The binder covers a patch of a Transposase IS200-like domain-containing protein from Planctomycetota, where helices and neighbouring loops present a mix of hydrophobic, polar and charged side chains.

Target sequence: MNKRTQFDDRRYVHFVTFSCYGNRTYLDHDGAKRRLLGALNHELMRHEAICVGFVIMPDHVHALVWFHRIGELSAFMRDWKRSSSRSIKQFLLEQSQYAKMFSKEDPLWQKHYYSFEIESEEKIEEKLTYMHMNPVKKGLADRITDWSWSSARYYVLGKSVGVPVGWPRM

The starting design, a 67-residue minibinder: MKKGAFRYKIKVEFFDFLQELARVTDPEEREKIKKKARKKLKEYAPHMKDASKVTRELYKELQEEAK

Structure prediction before any mutation:
């Protein structure tokens, strides 16, 4: 049970997960991943949000997001999923190898997303570890900094990762 | 870099050193890794009292492995 902080205006970090329709690997192509991050960057600006961390897996996405305003998450997720779906589907339909994976009628994303409120910096560190290790545990990379499609390179090497990454104002 | 982000970076650096030492068997290469680790252990020592339990455990383990 979360410690009660009701009636305050504290802005929690949100850990979110959403997946490709049918657990398909629509995000295998780097062009799809770039378009997902471009959409993320746009929606972060529109919703006055900070990306605290992310990982793009071939079939799903994790992110840690903090909002300047309370109650922004559902609109942010709707906008991010909608715009990225449009952009990525258009791109993938132009790629012959991906045209075999879906019909034009299929959605890019599975319906809904999962979210958890993160109340402490220690929990932020735990989720960052979880996200950054995911490519290593799945055999996609030897070290967390070998996977360019997560926030690991920002935190460890100070490198750009395709979207601004920052620490929340908790 | 914010304090929390820095603590996370320290945790990862210690873990990476330990992973590298577990993998590398050549004594000359191991000594290069140990020298880098000892330098980072000294640099980060003042931050250990604010570090997470996991990071403090990695710190102790790396101190032993980098002897």

All structures here are predictions, and each verdict on binding is computed from the modelled interface rather than measured. Every step mutates the parent, meaning the best design so far.

## Step 1: K2->P and F15->I

The binder's K2 lies in a loop against target W167, while F15, on the first helix, has no consistent partner. Together the mutations are predicted to be advantageous, and both are kept. P2 still meets W167, and I15 reaches target M133. Isoleucine may fit better there, though either mutation could be responsible.

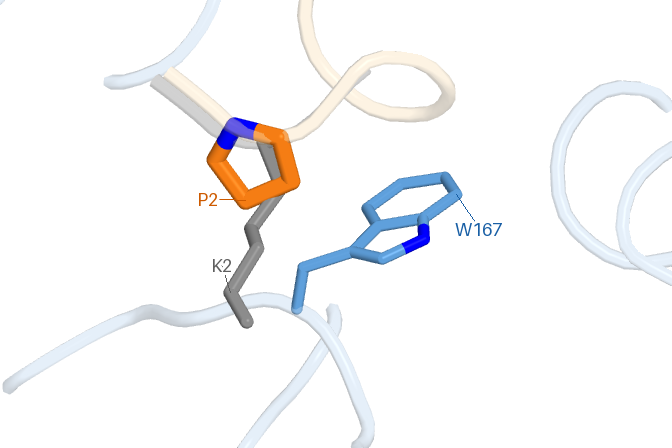
K2->P beside target W167, with the old side chain gray, the new one orange and target residues blue. Only one of the repeated predictions is pictured each time, with dashes for its possible hydrogen bonds; a bond that most other predictions lack is treated as absent in the text.

## Step 2: E13->F

E13, on the first helix, only grazes target V156. Phenylalanine comes out far ahead in the prediction and joins the parent. It too only grazes V156, so its own contacts do not explain the gain. The effect may be indirect, as binder D16 gains a salt bridge to target R143.

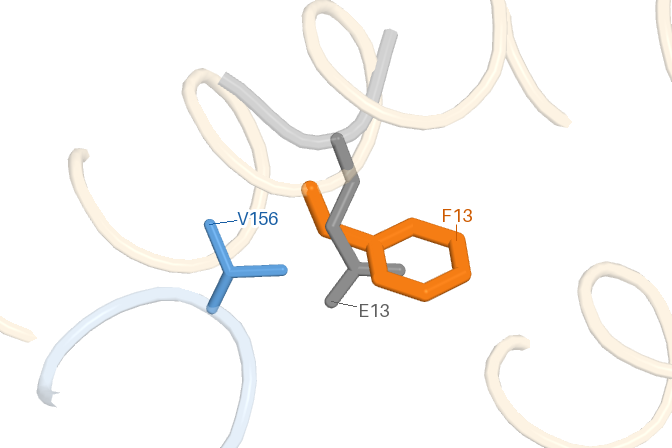
E13->F next to target V156.

## Step 3: P2->I and D16->G

P2 rests on target W167. Helical D16 pairs with target R143, hydrogen-bonds to T145 and touches I144 and V156. This variant falls far behind in the prediction. I2 keeps the tryptophan contact, but G16 loses hold of the target. Glycine probably costs both polar bonds and helix stability, although its effect is not isolated.

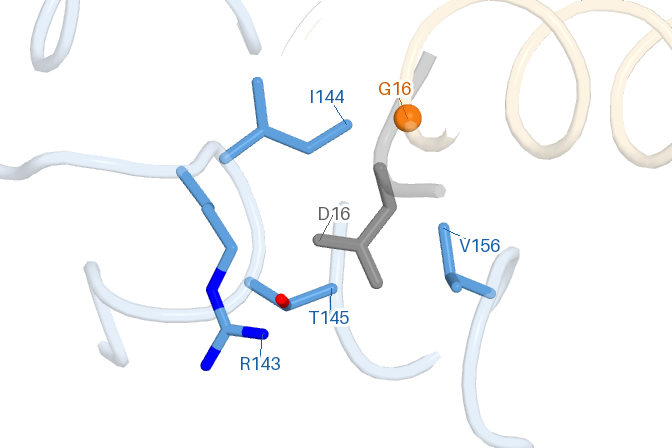
D16->G with target R143, I144, T145 and V156.

## Step 4: V12->I and R23->Q

On the first helix, V12 nestles against target I144, Y155 and V156, and R23 lies by D142 and the like-charged R143. The mutations are predicted to be tolerated, without gain, so the parent stands. I12 keeps the same partners, while Q23 touches only R143.

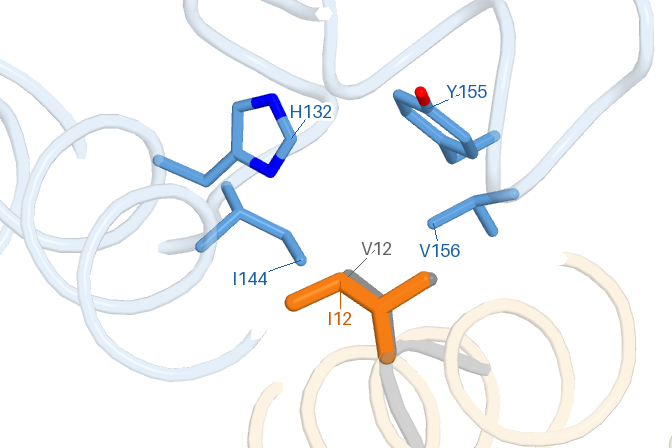
V12->I among target H132, I144, Y155 and V156.

## Step 5: Q19->L

Q19, also on the first helix, touches target R143 and hydrogen-bonds to the backbone of I144. Leucine is predicted to be damaging and is dropped. It contacts target V136 and R143, but its side chain cannot hydrogen-bond, which may be a poor trade in this parent.

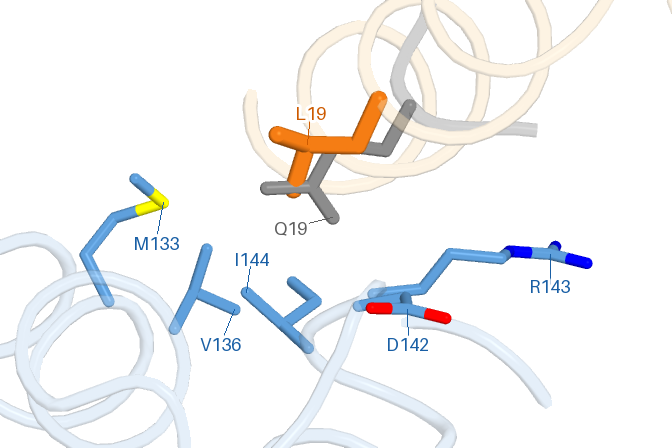
Q19->L near target M133, V136, D142, R143 and I144.

## Step 6: R7->L and Q19->L

R7, early in the helix, forms a salt bridge with target E125, and Q19 still bonds to target I144. The combination comes out ahead in the prediction and becomes the parent. L19 touches target V136, while L7 has no lasting contact.

Since Q19->L alone falls behind, R7->L appears to make the difference, at least alongside L19. Perhaps the helix settles differently, as binder A5 and K9 now lean on target Y155 and V156, respectively.

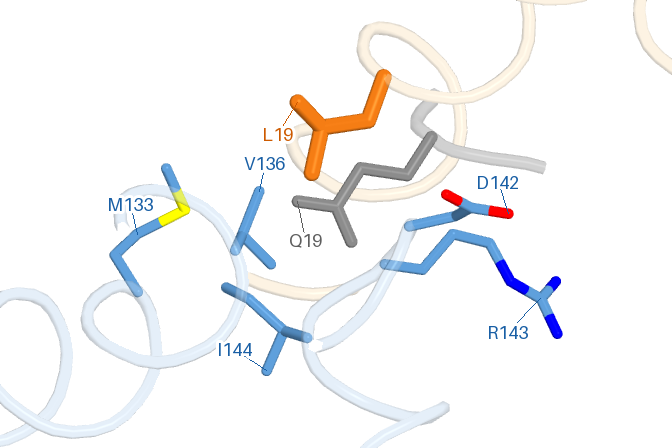
Q19->L with target M133, V136, D142, R143 and I144.

## Step 7: Y8->G and I15->M

Helical Y8 sits among target L128, T129, H132 and Y155, hydrogen-bonding to H132 and the L128 backbone. I15 touches target I144. The mutations are predicted to be severely damaging, and the binder cannot be placed reliably. Losing the tyrosine is the likeliest cause, though M15 may contribute.

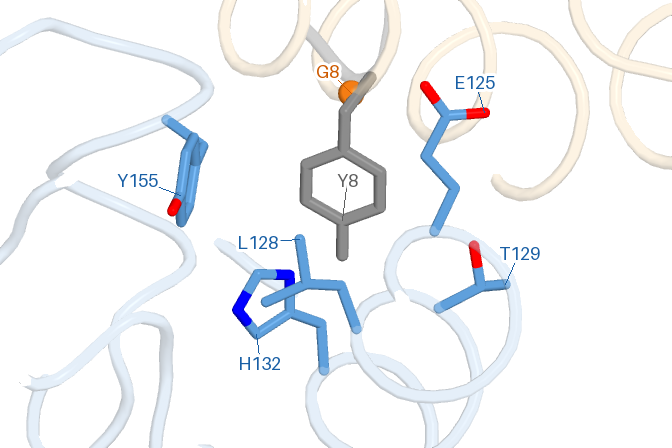
Y8->G amid target E125, L128, T129, H132 and Y155.

## Step 8: P2->K and R23->K

P2 touches target W167, and R23 now forms a salt bridge with target D142. The prediction puts this variant level with the parent, which stays. The lysines preserve those interactions, suggesting that neither depends on the exact side chain.

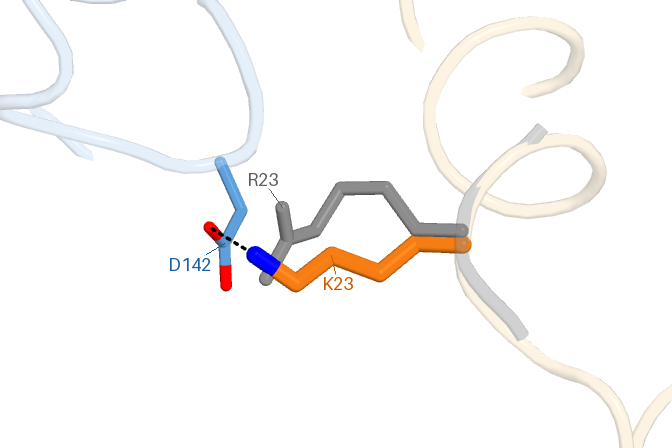
R23->K beside target D142.

## Step 9: Y8->W

Y8 holds its ring against target L128, T129, H132 and Y155. Tryptophan comes out far behind in the prediction, with no dependable binding mode. Being aromatic is evidently not enough: the larger ring may not fit, and it lacks tyrosine's hydroxyl.

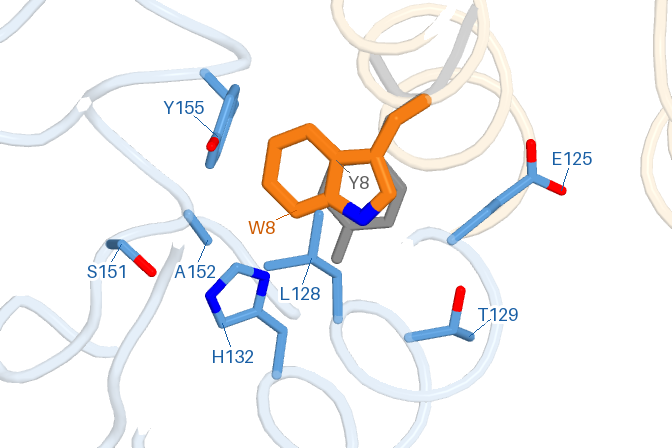
Y8->W laid onto the parent's pose, with target E125, L128, T129, H132, S151, A152 and Y155.

## Step 10: A5->K and K11->Y

On the first helix, A5 tucks against target Y155 and W167, while K11 pairs with E125 and hydrogen-bonds to T129. These mutations are predicted to be highly damaging, leaving the binder's position uncertain. Lysine may crowd alanine's niche, and tyrosine cannot form the salt bridge. Either could explain the loss.

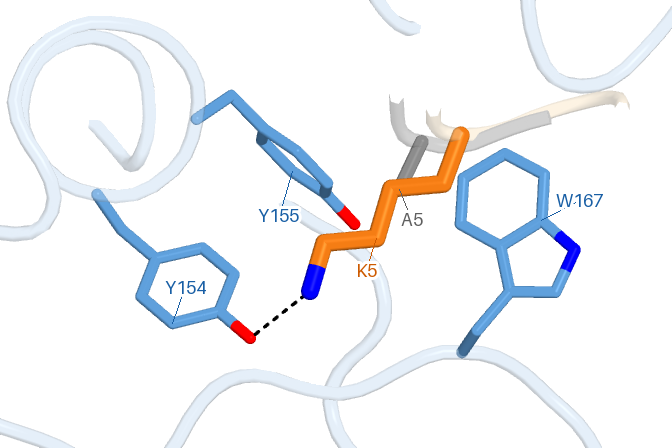
A5->K by target Y154, Y155 and W167.

## Step 11: K9->A and E20->Y

Along the same helix, K9 leans on target V156 and E20 forms a salt bridge with R143. The variant lands far behind in the prediction. A9 just brushes target Y155, and Y20 touches R143 without the charge pairing. Both losses may matter, and a restored bridge from binder D16 to R143 does not compensate.

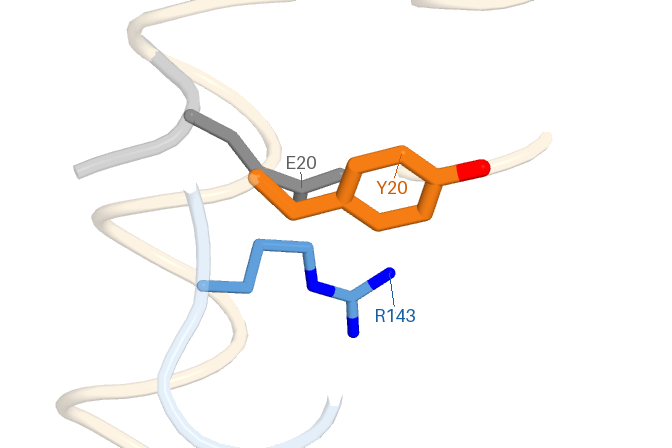
E20->Y next to target R143.

## Step 12: D16->P

D16 hydrogen-bonds to the backbone of target I144 and T145, and to the T145 side chain. Proline is predicted to be very damaging, and no trustworthy complex emerges. It cannot make those bonds and probably distorts the helix too.

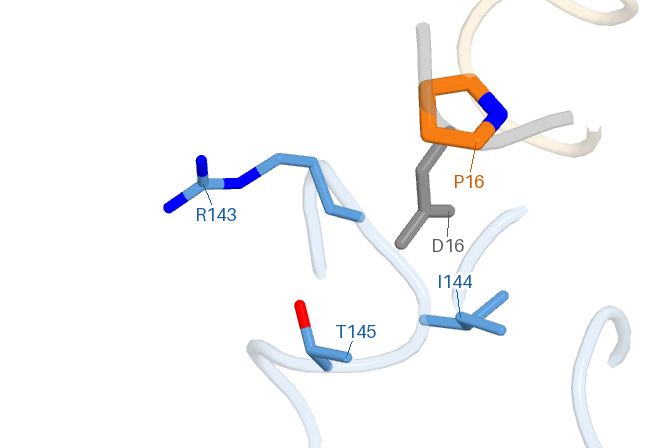
D16->P facing target R143, I144 and T145.

## Step 13: P2->M and Y8->L

P2 meets target W167, and Y8 bonds to target L128 and H132. In the prediction, the pair comes out far behind. M2 retains W167. L8 still touches target L128 and Y155 but loses T129, H132 and the hydrogen bonds, suggesting that hydrophobic contact alone is insufficient here.

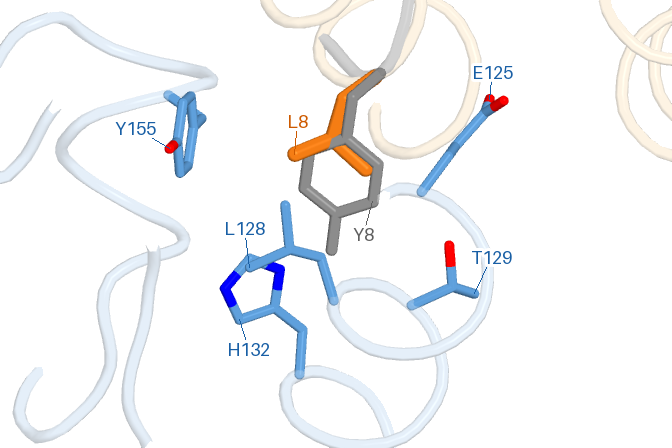
Y8->L among target E125, L128, T129, H132 and Y155.

## Step 14: V12->I and R23->Y

V12 contacts target I144 and V156, and R23 pairs with target D142. The mutations are predicted to be damaging. Both new residues keep those neighbours, but Y23 forms no salt bridge. That loss or the added bulk at either position could be responsible.

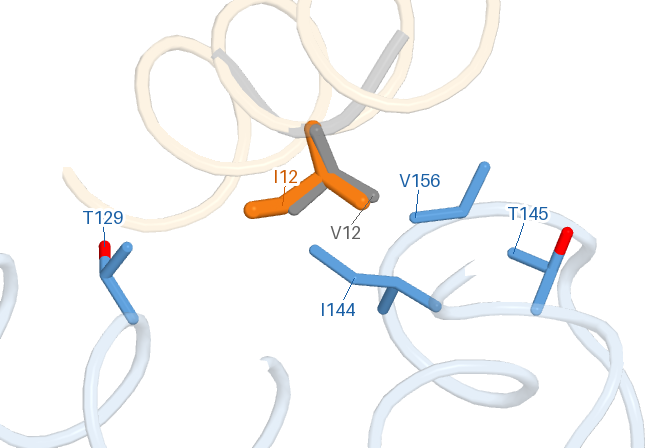
V12->I with target T129, I144, T145 and V156.

## Step 15: D16->I

D16 lies against target R143 while bonding to I144 and T145. Isoleucine comes out behind in the prediction, touching target V156 instead. As with glycine and proline, its side chain cannot hydrogen-bond, which points to those bonds as aspartate's main contribution.

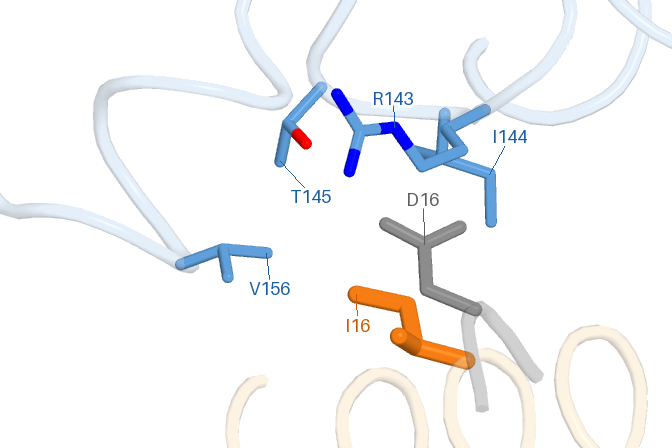
D16->I near target R143, I144, T145 and V156.

## Step 16: F13->E and R23->I

F13 now rests on target V156, and R23 bridges to target D142. The pair is predicted to be tolerated, and the parent is unchanged. E13 skims V156, while I23 touches D142 without a salt bridge, so that bridge seems dispensable. The contacts do not explain why undoing step 2 shows no net cost here.

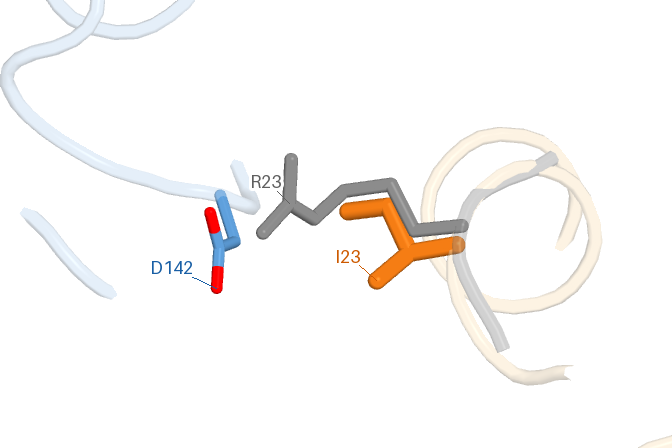
R23->I beside target D142.

## Step 17: K9->W

K9 lies along target V156. Tryptophan is predicted to be strongly damaging, and the binder finds no convincing placement. A bulky, rigid ring may not fit where a flexible lysine does.

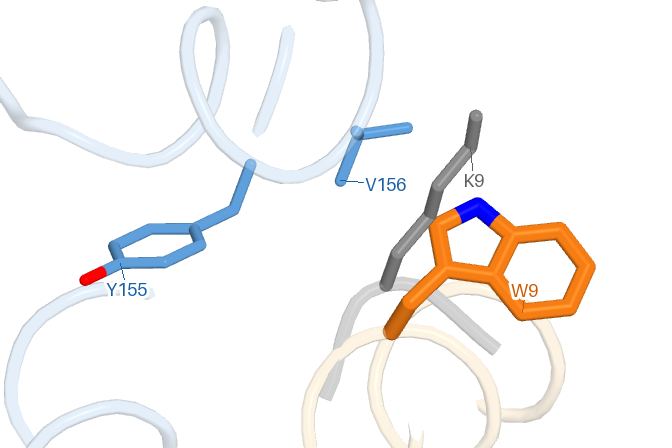
K9->W by target Y155 and V156.

## What the target wants

The best design comes from step 6, carries K2->P, R7->L, E13->F, F15->I and Q19->L, and comes out far ahead of the start in the prediction.

Its sequence: MPKGAFLYKIKVFFIDFLLELARVTDPEEREKIKKKARKKLKEYAPHMKDASKVTRELYKELQEEAK

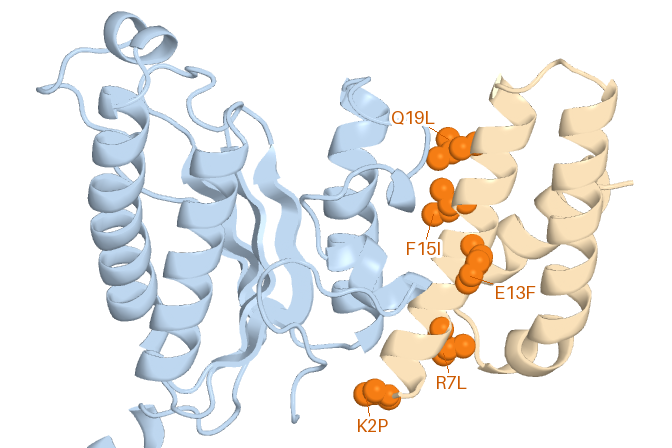
The final complex, with the target pale blue, the binder pale orange and side chains that differ from the start as orange spheres.

The predictions favor a binder helix anchored by tyrosine at position 8, bonding to target L128 and H132, and aspartate at 16, bonding to target I144 and T145. Compact hydrophobic residues surround these anchors: A5 against target Y155 and W167, and V12 and I15 against I144. They also favor keeping K9 along target V156, K11 opposite E125 and E20 opposite R143, although the evidence for A5, K11 and E20 comes only from paired mutations.

Binder positions 2 and 23 appear more permissive, while the value of F13 and L19 depends on context, with L19 favored in the company of L7. The predictions argue against replacing either anchor, adding bulk at 5 or 9, or putting glycine or proline in the middle of the binding helix.